# Tuning a nanobody against a DUF86 protein

Target, a DUF86 domain-containing protein from Aurantimonadaceae: MNKELREVLSALHEACARVARLSGRMSWESVRDDEVHELALAKAIELVGEMAYQLRGGFPDFVAAHPDIPFVEAATMRHRLVHSYDTLDPRRLWLTATTSVPKLRRQLEPILIDVGEPLS

Starting nanobody (VHH): QVQLQESGGGSVQPGGSLTLSCAASGYTLSGRDVGWFRQAPGKENEGVAAIDDDGSITTYADSVKGRFTISRDNAKDTVYLRMNSLKPEDTAIYYCASPAPPNSDKIWDLYWGQGTQVTVSS

Modelled complex:
């Protein structure tokens, strides 16, 4: 169903936009030094990964038709903030938030225009 | 084996310029995000700049914005940090870093270089 595809794509784009809003109010130093900022940014990135994972699982033909957009790689961002206290490097988190996620957001925008930018 | 290597460090006077390079062996840096970080003696590690895989997205720390420019030449598999208007506060060891591949056991890790010293003093 194109409606479901549009909803998942819109949710993925919104998840990317949330990362941009959070990181725009943060600095590397705050992500390094403030556990609240680190966890908020990590969770926002995890949601990007979760939406990409749902897209890959639910709409494999769509994903295959867009090999230039790294949906498979984006799905790896769903790695949970887990109970292992030393699995997450704030520097990796910051790099992802300031490069990969903004790029994915930009790549999704032409597609959202094509499949129905005006949500009914 | 993956190794990143920084080069181009040195000593300059305040107001001077340097360009750092980051290259890789055993690993293609083209197609991957790269970040620059720095460590001054007795100070916390500091993020400096980041560039996405094709150079379309760049980000800078506030302390270097307007003075530093990150860029890449994917034909040469190299990332650059051009540093202008250098200040004594920019004195540090500079490191480049790039994400581990998605299919590695260390999916949330960074590959790091050994660092290059930048010294800004009269």
């Amino acid at each position: 169903m194109n409606k479901e595809l549009r909803e998942v794509l819109s949710a993925l784009h919104e998840a990317c936009a949330r990362v941009a809003r959070l990181s725009g109010r943060m600095s590397w130093e705050s992500v390094r030094d403030d556990e609240v900022h680190e966890l908020a940014l990590a969770k926002a990135i995890e949601l990007v990964g979760e939406m990409a994972y749902q897209l890959r699982g639910g709409f494999p033909d769509f994903v295959a038709a867009h090999p230039d957009i790294p949906f498979v790689e984006a799905a790896t961002m769903r790695h949970r903030l887990v109970h292992s206290y030393d699995t997450l490097d704030p520097r990796r988190l910051w790099l992802t938030a300031t490069t990969s996620v903004p790029k994915l957001r930009r790549q999704l925008e032409p597609i959202l225009i094509d499949v129905g930018e005006p949500l009914s | 084996q993956v190794q990143l290597q920084e080069s181009g460090g040195g000593s300059v006077q305040p107001g001077g310029s340097l360009t750092l390079s980051c290259a890789a062996s055993g690993y293609t840096l083209s197609g991957r995000d790269v970040g620059w970080f720095r460590q001054a003696p007795g100070k916390e590690n500091e993020g400096v700049a980041a560039i996405d895989d094709d150079g379309s997205i760049t980000t800078y720390a506030d302390s270097v914005k307007g003075r530093f420019t990150i860029s890449r030449d994917n034909a040469k598999d190299t990332v650059y940090l051009r540093m202008n208007s250098l200040k004594p506060e920019d004195t540090a060891i500079y490191y480049c870093a790039s994400p581990a591949p998605p299919n590695s056991d260390k999916i949330w890790d960074l590959y790091w270089g050994q660092g290059t010293q930048v010294t800004v003093s009269s």

The site is largely helical and rich in positive charge. The nanobody's CDR1 meets target Leu95 and Thr99, CDR2 reaches target Lys103 and Arg106, and CDR3 lies against target Arg91 and Arg92, while the framework touches target Trp28 and Arg32. Numbering runs sequentially along each chain rather than following an antibody scheme.

All structures and binding effects here come from computation, not experiment. Each candidate carries mutations in the nanobody and is compared with the parent sequence, meaning the best design so far.

## The CDR2 and CDR3 contacts

The first candidate has serine in place of Asp52 and leucine in place of Pro99. Asp52 touches target Thr99 and forms a salt bridge with Lys103, while Pro99 rests on target Arg92 and Leu95. Per the model, the pair probably impairs recognition severely. Leu99 keeps the proline's partners, but Ser52 only grazes the target, and binder Ile107 and Trp108 lose contacts. Either the missing charge or a less constrained CDR3 could be responsible.

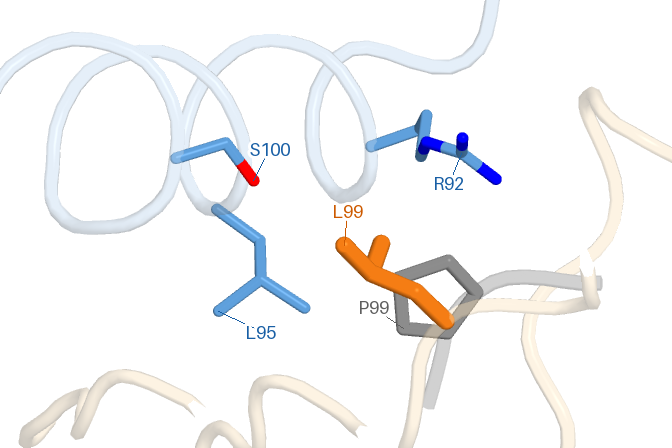
Leucine in place of Pro99 near target Arg92, Leu95 and Ser100, with the old side chain gray, the new one orange and target residues blue. Throughout, dashed lines are the polar contacts of just the one model drawn; the text goes by what most predictions agree on, which may be fewer bonds.

Next come valine in place of Ile51, which just brushes target Thr99, and histidine in place of Leu110, which lies against target Arg91 and Arg92. The computed outcome is strongly negative for binding. No reliable complex emerges, so contacts cannot explain it, though leucine may suit the arginines' hydrocarbon stems better than a polar ring does.

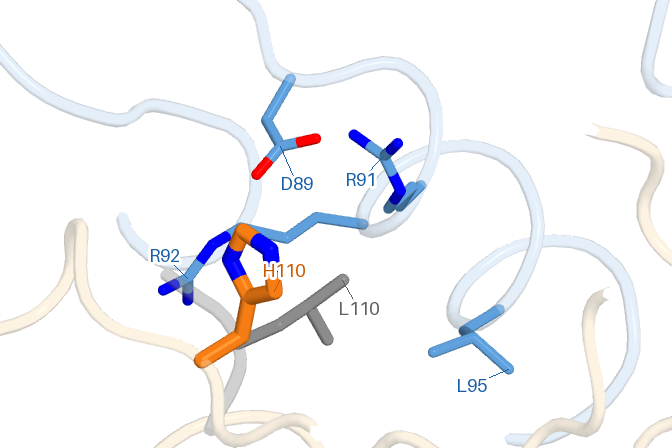
Histidine in place of Leu110, beside target Arg91 and Arg92.

Another candidate puts arginine in place of Pro102, which touches target Glu73, and glutamate in place of Trp108, which nestles among target Ile45, Met77, His79, Leu88 and Arg92. As modeled, this appears to impair binding. Arg102 gains a salt bridge to target Glu73, but Glu108 retains only a glancing contact with target Arg92. The new charge pair probably cannot repay the lost nonpolar surface.

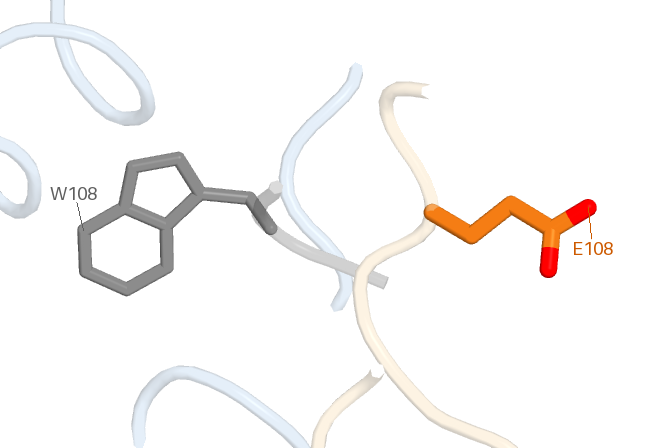
Glutamate in place of Trp108, with the old binder laid onto the new pose and no target residue close enough to draw.

## CDR2 beside the target's threonines

Asparagine now goes in place of Ala50, which makes only faint contact with target Leu95, Thr98 and Thr99. Per the model, this probably enhances recognition. Asn50 settles against target Leu95 and hydrogen-bonds to Thr98, while binder Thr59 gives up its bond to that threonine's backbone. The framework also gains contacts with target Trp28 and Glu29. A longer, polar side chain seems to bridge a gap that alanine leaves open, and Asn50 joins the parent sequence.

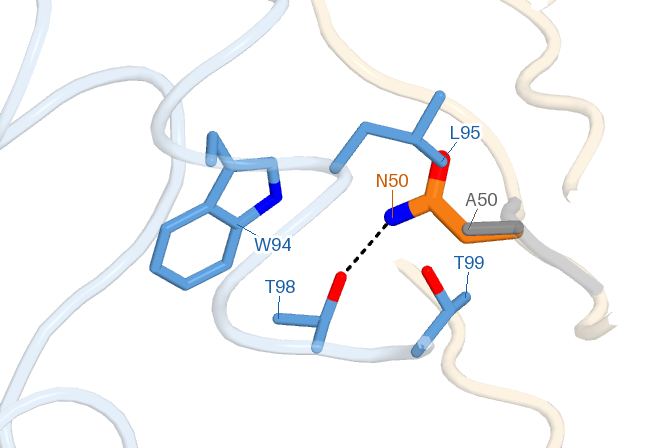
Asparagine in place of Ala50, among target Trp94, Leu95, Thr98 and Thr99.

Serine in place of Asp52 returns, this time with leucine in place of Pro101. Asp52 still meets target Thr99 and Lys103, and Pro101 has no lasting contact. Against the parent sequence, the computed outcome is positive for binding, and both mutations are kept. Ser52 touches target Thr99, binder Asp54 moves against target Lys103, and Leu101 finds no steady partner. Neither mutation can be credited alone, but the salt bridge from position 52 looks dispensable here, which casts suspicion on Leu99 in the first candidate.

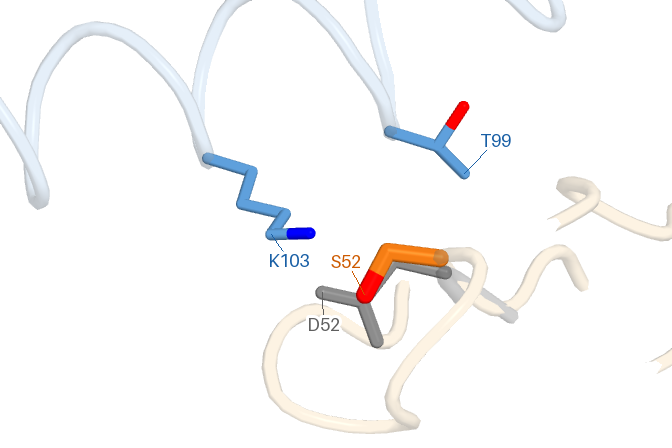
Serine in place of Asp52, near target Thr99 and Lys103.

## Around target Lys103 and Leu95

This candidate combines threonine in place of Asp54, valine in place of Ile107 and aspartate in place of Leu110. Asp54 forms a salt bridge with target Lys103, Ile107 has no stable partner, and Leu110 covers target Arg91 and Arg92. In the model, the combination appears to impair binding greatly, and the nanobody cannot be placed with confidence. Losing the salt bridge or the nonpolar cover could account for this. An acid beside arginines is no guarantee of a gain.

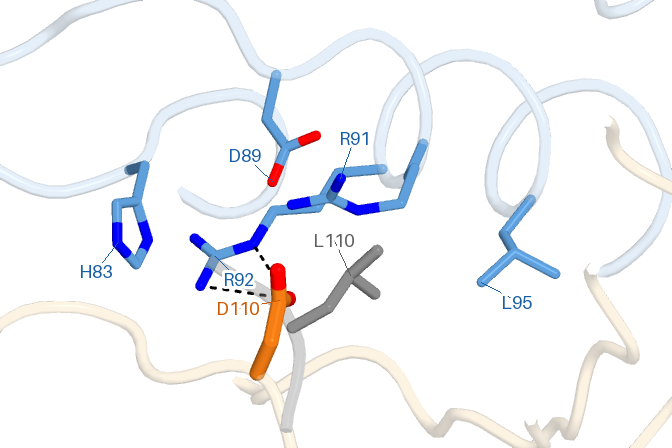
Aspartate in place of Leu110, near target Asp89, Arg91 and Arg92.

Next are tyrosine in place of binder Asp33, leucine in place of Ala97 and asparagine in place of Pro99. All the old residues meet target Leu95, Ala97 only lightly. Asp33 also hydrogen-bonds to target Thr99 and Ser100, and Pro99 touches target Arg92. The model suggests that recognition is badly impaired, and it offers no trustworthy pose. Larger side chains may crowd target Leu95 while disrupting the aspartate's hydrogen bonds.

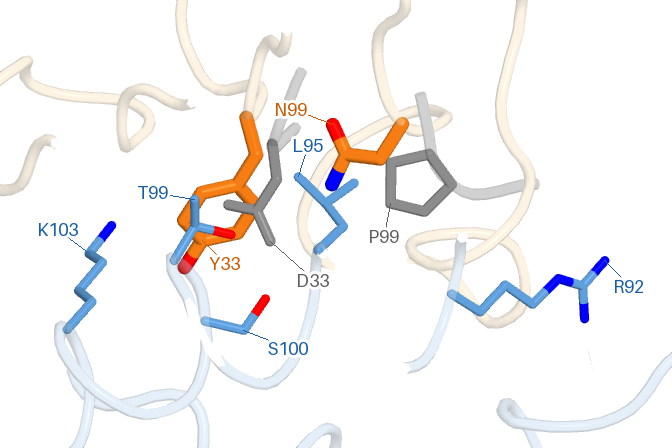
Tyrosine in place of Asp33 and asparagine in place of Pro99, near target Arg92, Leu95, Thr99 and Ser100.

Threonine then goes in place of both Asp54 and Ser56, with lysine in place of Asn103. Asp54 pairs with target Lys103, the backbone of Ser56 bonds to target Arg106, and Asn103 has no regular contact. The computed outcome is sharply negative for binding, and the arrangement of the complex becomes uncertain. Removing an acid and adding a base plausibly works against such a positive surface.

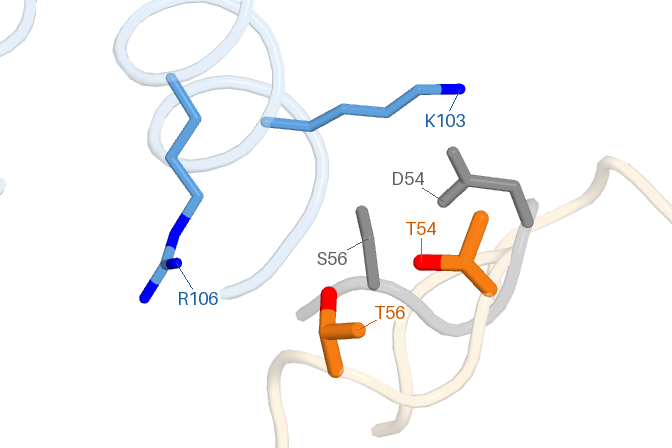
Threonine in place of Asp54 and Ser56, facing target Lys103 and Arg106.

The following candidate has asparagine in place of Asp54, arginine in place of Ser56 and glycine in place of Ile57. The first two positions engage target Lys103 and Arg106 as before, and Ile57 lies across target Thr99, Pro102, Lys103 and Arg106. These mutations appear to impair modeled binding heavily, leaving no dependable structure. Likely causes include the lost salt bridge, repulsion between arginines and the space left by the isoleucine.

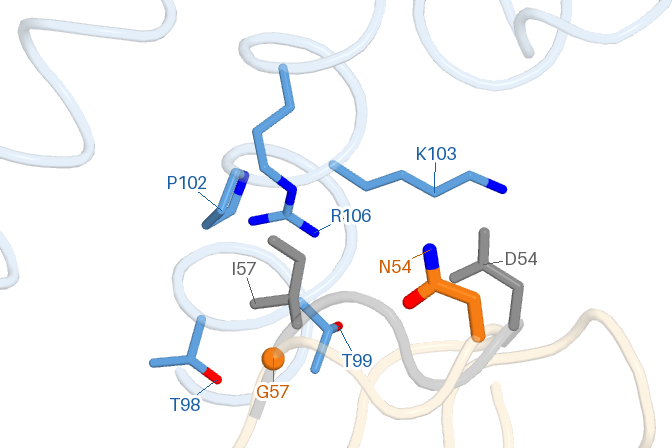
Asparagine in place of Asp54 and glycine in place of Ile57, near target Pro102, Lys103 and Arg106.

Now asparagine goes in place of Asp53, which also forms a salt bridge with target Lys103, and valine in place of Ser56, whose backbone bonds to target Arg106. Per the model, this probably impairs recognition. Asn53 makes a neutral hydrogen bond to the lysine, and Val56 leans on the arginine without the backbone bond. The partners are unchanged, but both interactions are presumably weaker.

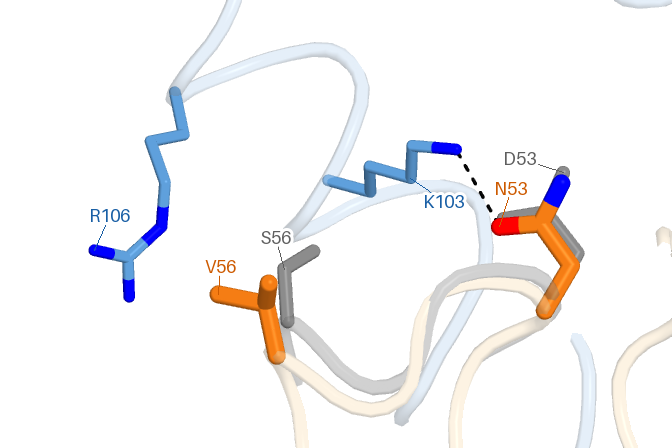
Asparagine in place of Asp53 and valine in place of Ser56, beside target Lys103 and Arg106.

## The CDR3 loop

This candidate carries tryptophan in place of Pro99 and tyrosine in place of Trp108. Pro99 rests on target Arg92 and Leu95, while Trp108 now sits among target Met77, Arg80, Leu81, Leu88, Arg92, Leu93 and Thr96. The computed outcome is markedly negative for binding. Trp99 shifts to target Leu95 and Thr99, and Tyr108 keeps only target Arg92. Binder Leu101 gains contacts, but binder Asp33, Phe37 and Ser52 lose some, suggesting that bulk at position 99 unseats the nanobody.

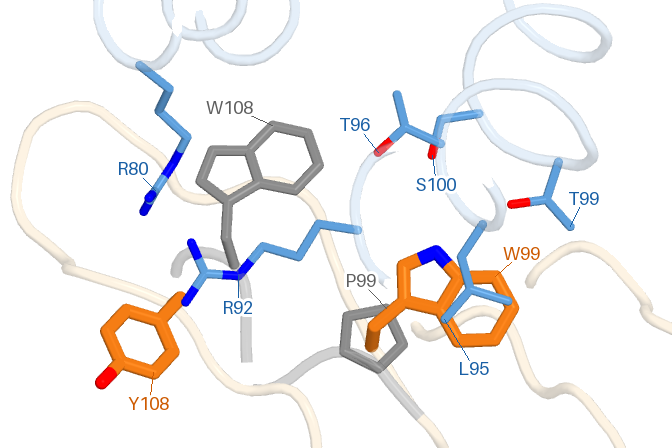
Tryptophan in place of Pro99 and tyrosine in place of Trp108 near target Arg80, Arg92 and Leu95, with the old binder laid onto the new pose.

Next come tyrosine in place of Pro102, alanine in place of Ile107 and leucine in place of Trp108. Pro102 skims target Arg80, Ile107 has no steady partner, and Trp108 occupies the patch just described. As modeled, the set appears to enhance binding, and all three enter the parent sequence.

Leu108 has no lasting contact, but Tyr102 spreads over target Thr76, Met77, Arg80 and Arg92, hydrogen-bonding to the last. The backbones of binder Ala107 and Ala100 bond to target Arg80 and Arg92 respectively, and binder Asp109 gains a salt bridge to target Arg80. The loop seems to rearrange as a unit, with tyrosine taking over part of the tryptophan's role.

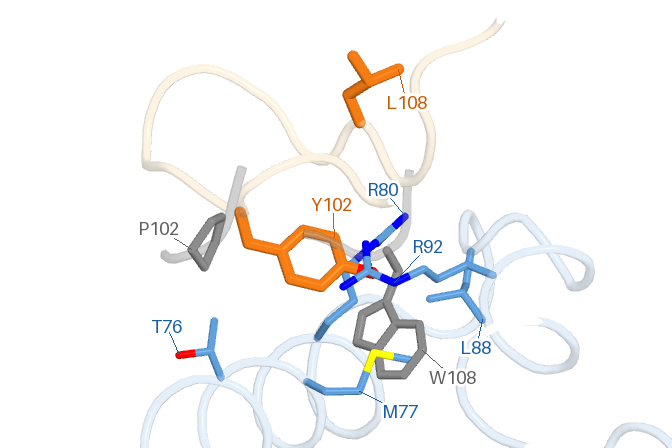
Tyrosine in place of Pro102 and leucine in place of Trp108 near target Met77, Arg80 and Arg92, with the old binder laid onto the new pose.

## The Leu95 patch and its flanks

Here the only mutation is aspartate in place of Gly35, which lies just within reach of target Leu95. Per the model, it probably causes a major loss of recognition, and no convincing pose is found. There may be little room for a side chain here, least of all a charged one beside a leucine.

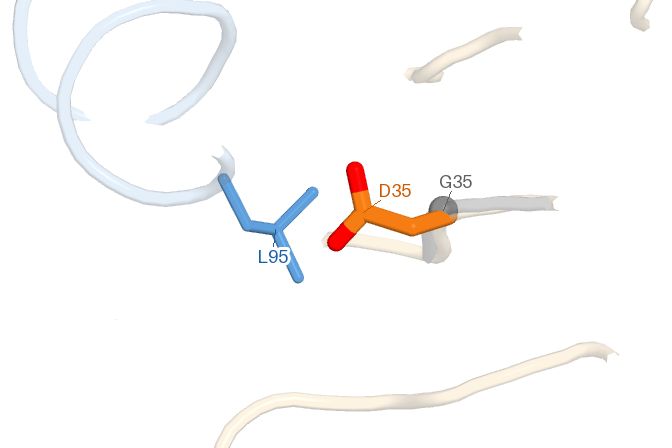
Aspartate in place of Gly35 near target Leu95, with the variant laid onto the parent's pose.

The next candidate has methionine in place of Ala97, which grazes target Leu95, and glycine in place of Asp109. Besides its salt bridge to target Arg80, Asp109 touches target Leu88 and hydrogen-bonds with Asp89 and Arg92. The computed outcome is strongly negative for binding. Met97 reaches target Arg91 and Leu95, but Gly109 keeps only a backbone bond to target Arg92, and binder Tyr102 loses its bond to that arginine. Asp109 probably anchors the loop, although methionine's bulk may also contribute.

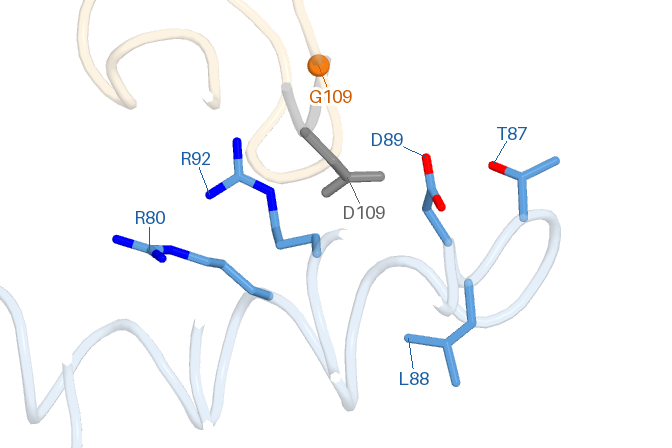
Glycine in place of Asp109, near target Arg80, Leu88, Asp89 and Arg92.

Glycine then goes in place of Ala97 alone, at the fringe of target Leu95. In the model, this appears to impair binding. The faint contact persists, yet binder Ala100 and Tyr102 lose their hydrogen bonds to target Arg92. Alanine may support the base of CDR3, with glycine too flexible and the larger leucine and methionine perhaps a poor fit.

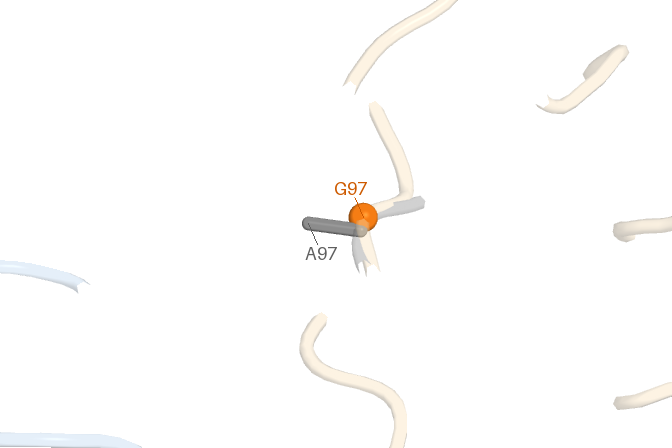
Glycine in place of Ala97, with no target residue close enough to draw.

Tryptophan goes in place of both Ile57, which touches target Pro102 and Lys103, and Leu110, which covers target Arg91 and Arg92. Per the model, recognition is probably much impaired, and the nanobody has no well-defined placement. One or both sites may be too tight for so large a ring.

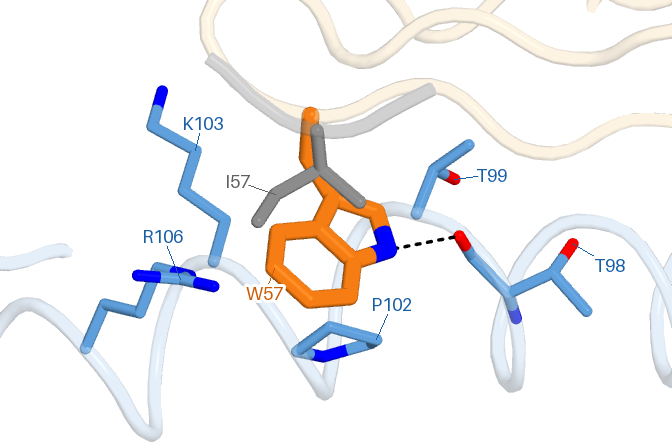
Tryptophan in place of Ile57, near target Pro102, Lys103 and Arg106.

## What the target asks of a binder

The best design carries Asn50, Ser52, Leu101, Tyr102, Ala107 and Leu108. It has a confidently modeled interface and is predicted to bind far better than the starting nanobody.

Final sequence: QVQLQESGGGSVQPGGSLTLSCAASGYTLSGRDVGWFRQAPGKENEGVANISDDGSITTYADSVKGRFTISRDNAKDTVYLRMNSLKPEDTAIYYCASPALYNSDKALDLYWGQGTQVTVSS

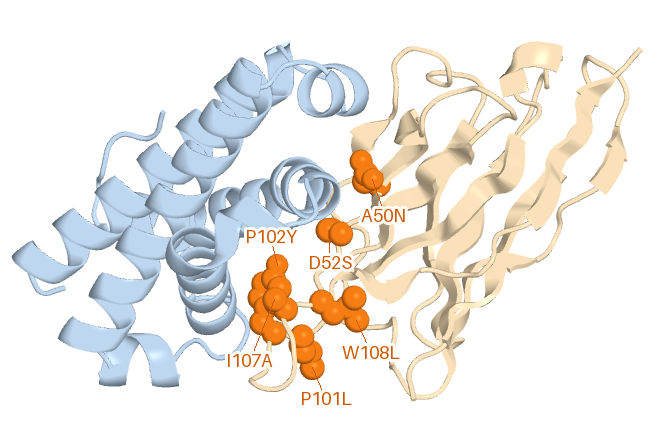
The final complex, with the target pale blue, the binder pale orange and the side chains that differ from the start as orange spheres.

The predictions favor acids placed precisely against the target's positive charges: binder Asp53 and Asp54 at Lys103, and binder Asp109 at Arg80. They favor compact polar side chains along the target's threonines, with binder Asn50 bonding to Thr98, Asp33 bonding to Thr99 and Ser52 alongside. Medium aliphatic residues suit binder positions 57 and 110, against target Pro102 and Lys103 and against target Arg91 and Arg92, respectively. CDR3 seems to need an aromatic side chain near target Met77 and Arg80, best supplied here by Tyr102 in company with Ala107 and Leu108.

Around target Leu95, the predictions favor keeping binder Gly35, Ala97 and Pro99. They discourage bulk or buried charge there, added positive charge, and removal of the acids at 53, 54 and 109. Most of these preferences are inferred from combined mutations, and only those at positions 35, 50 and 97 rest on single changes.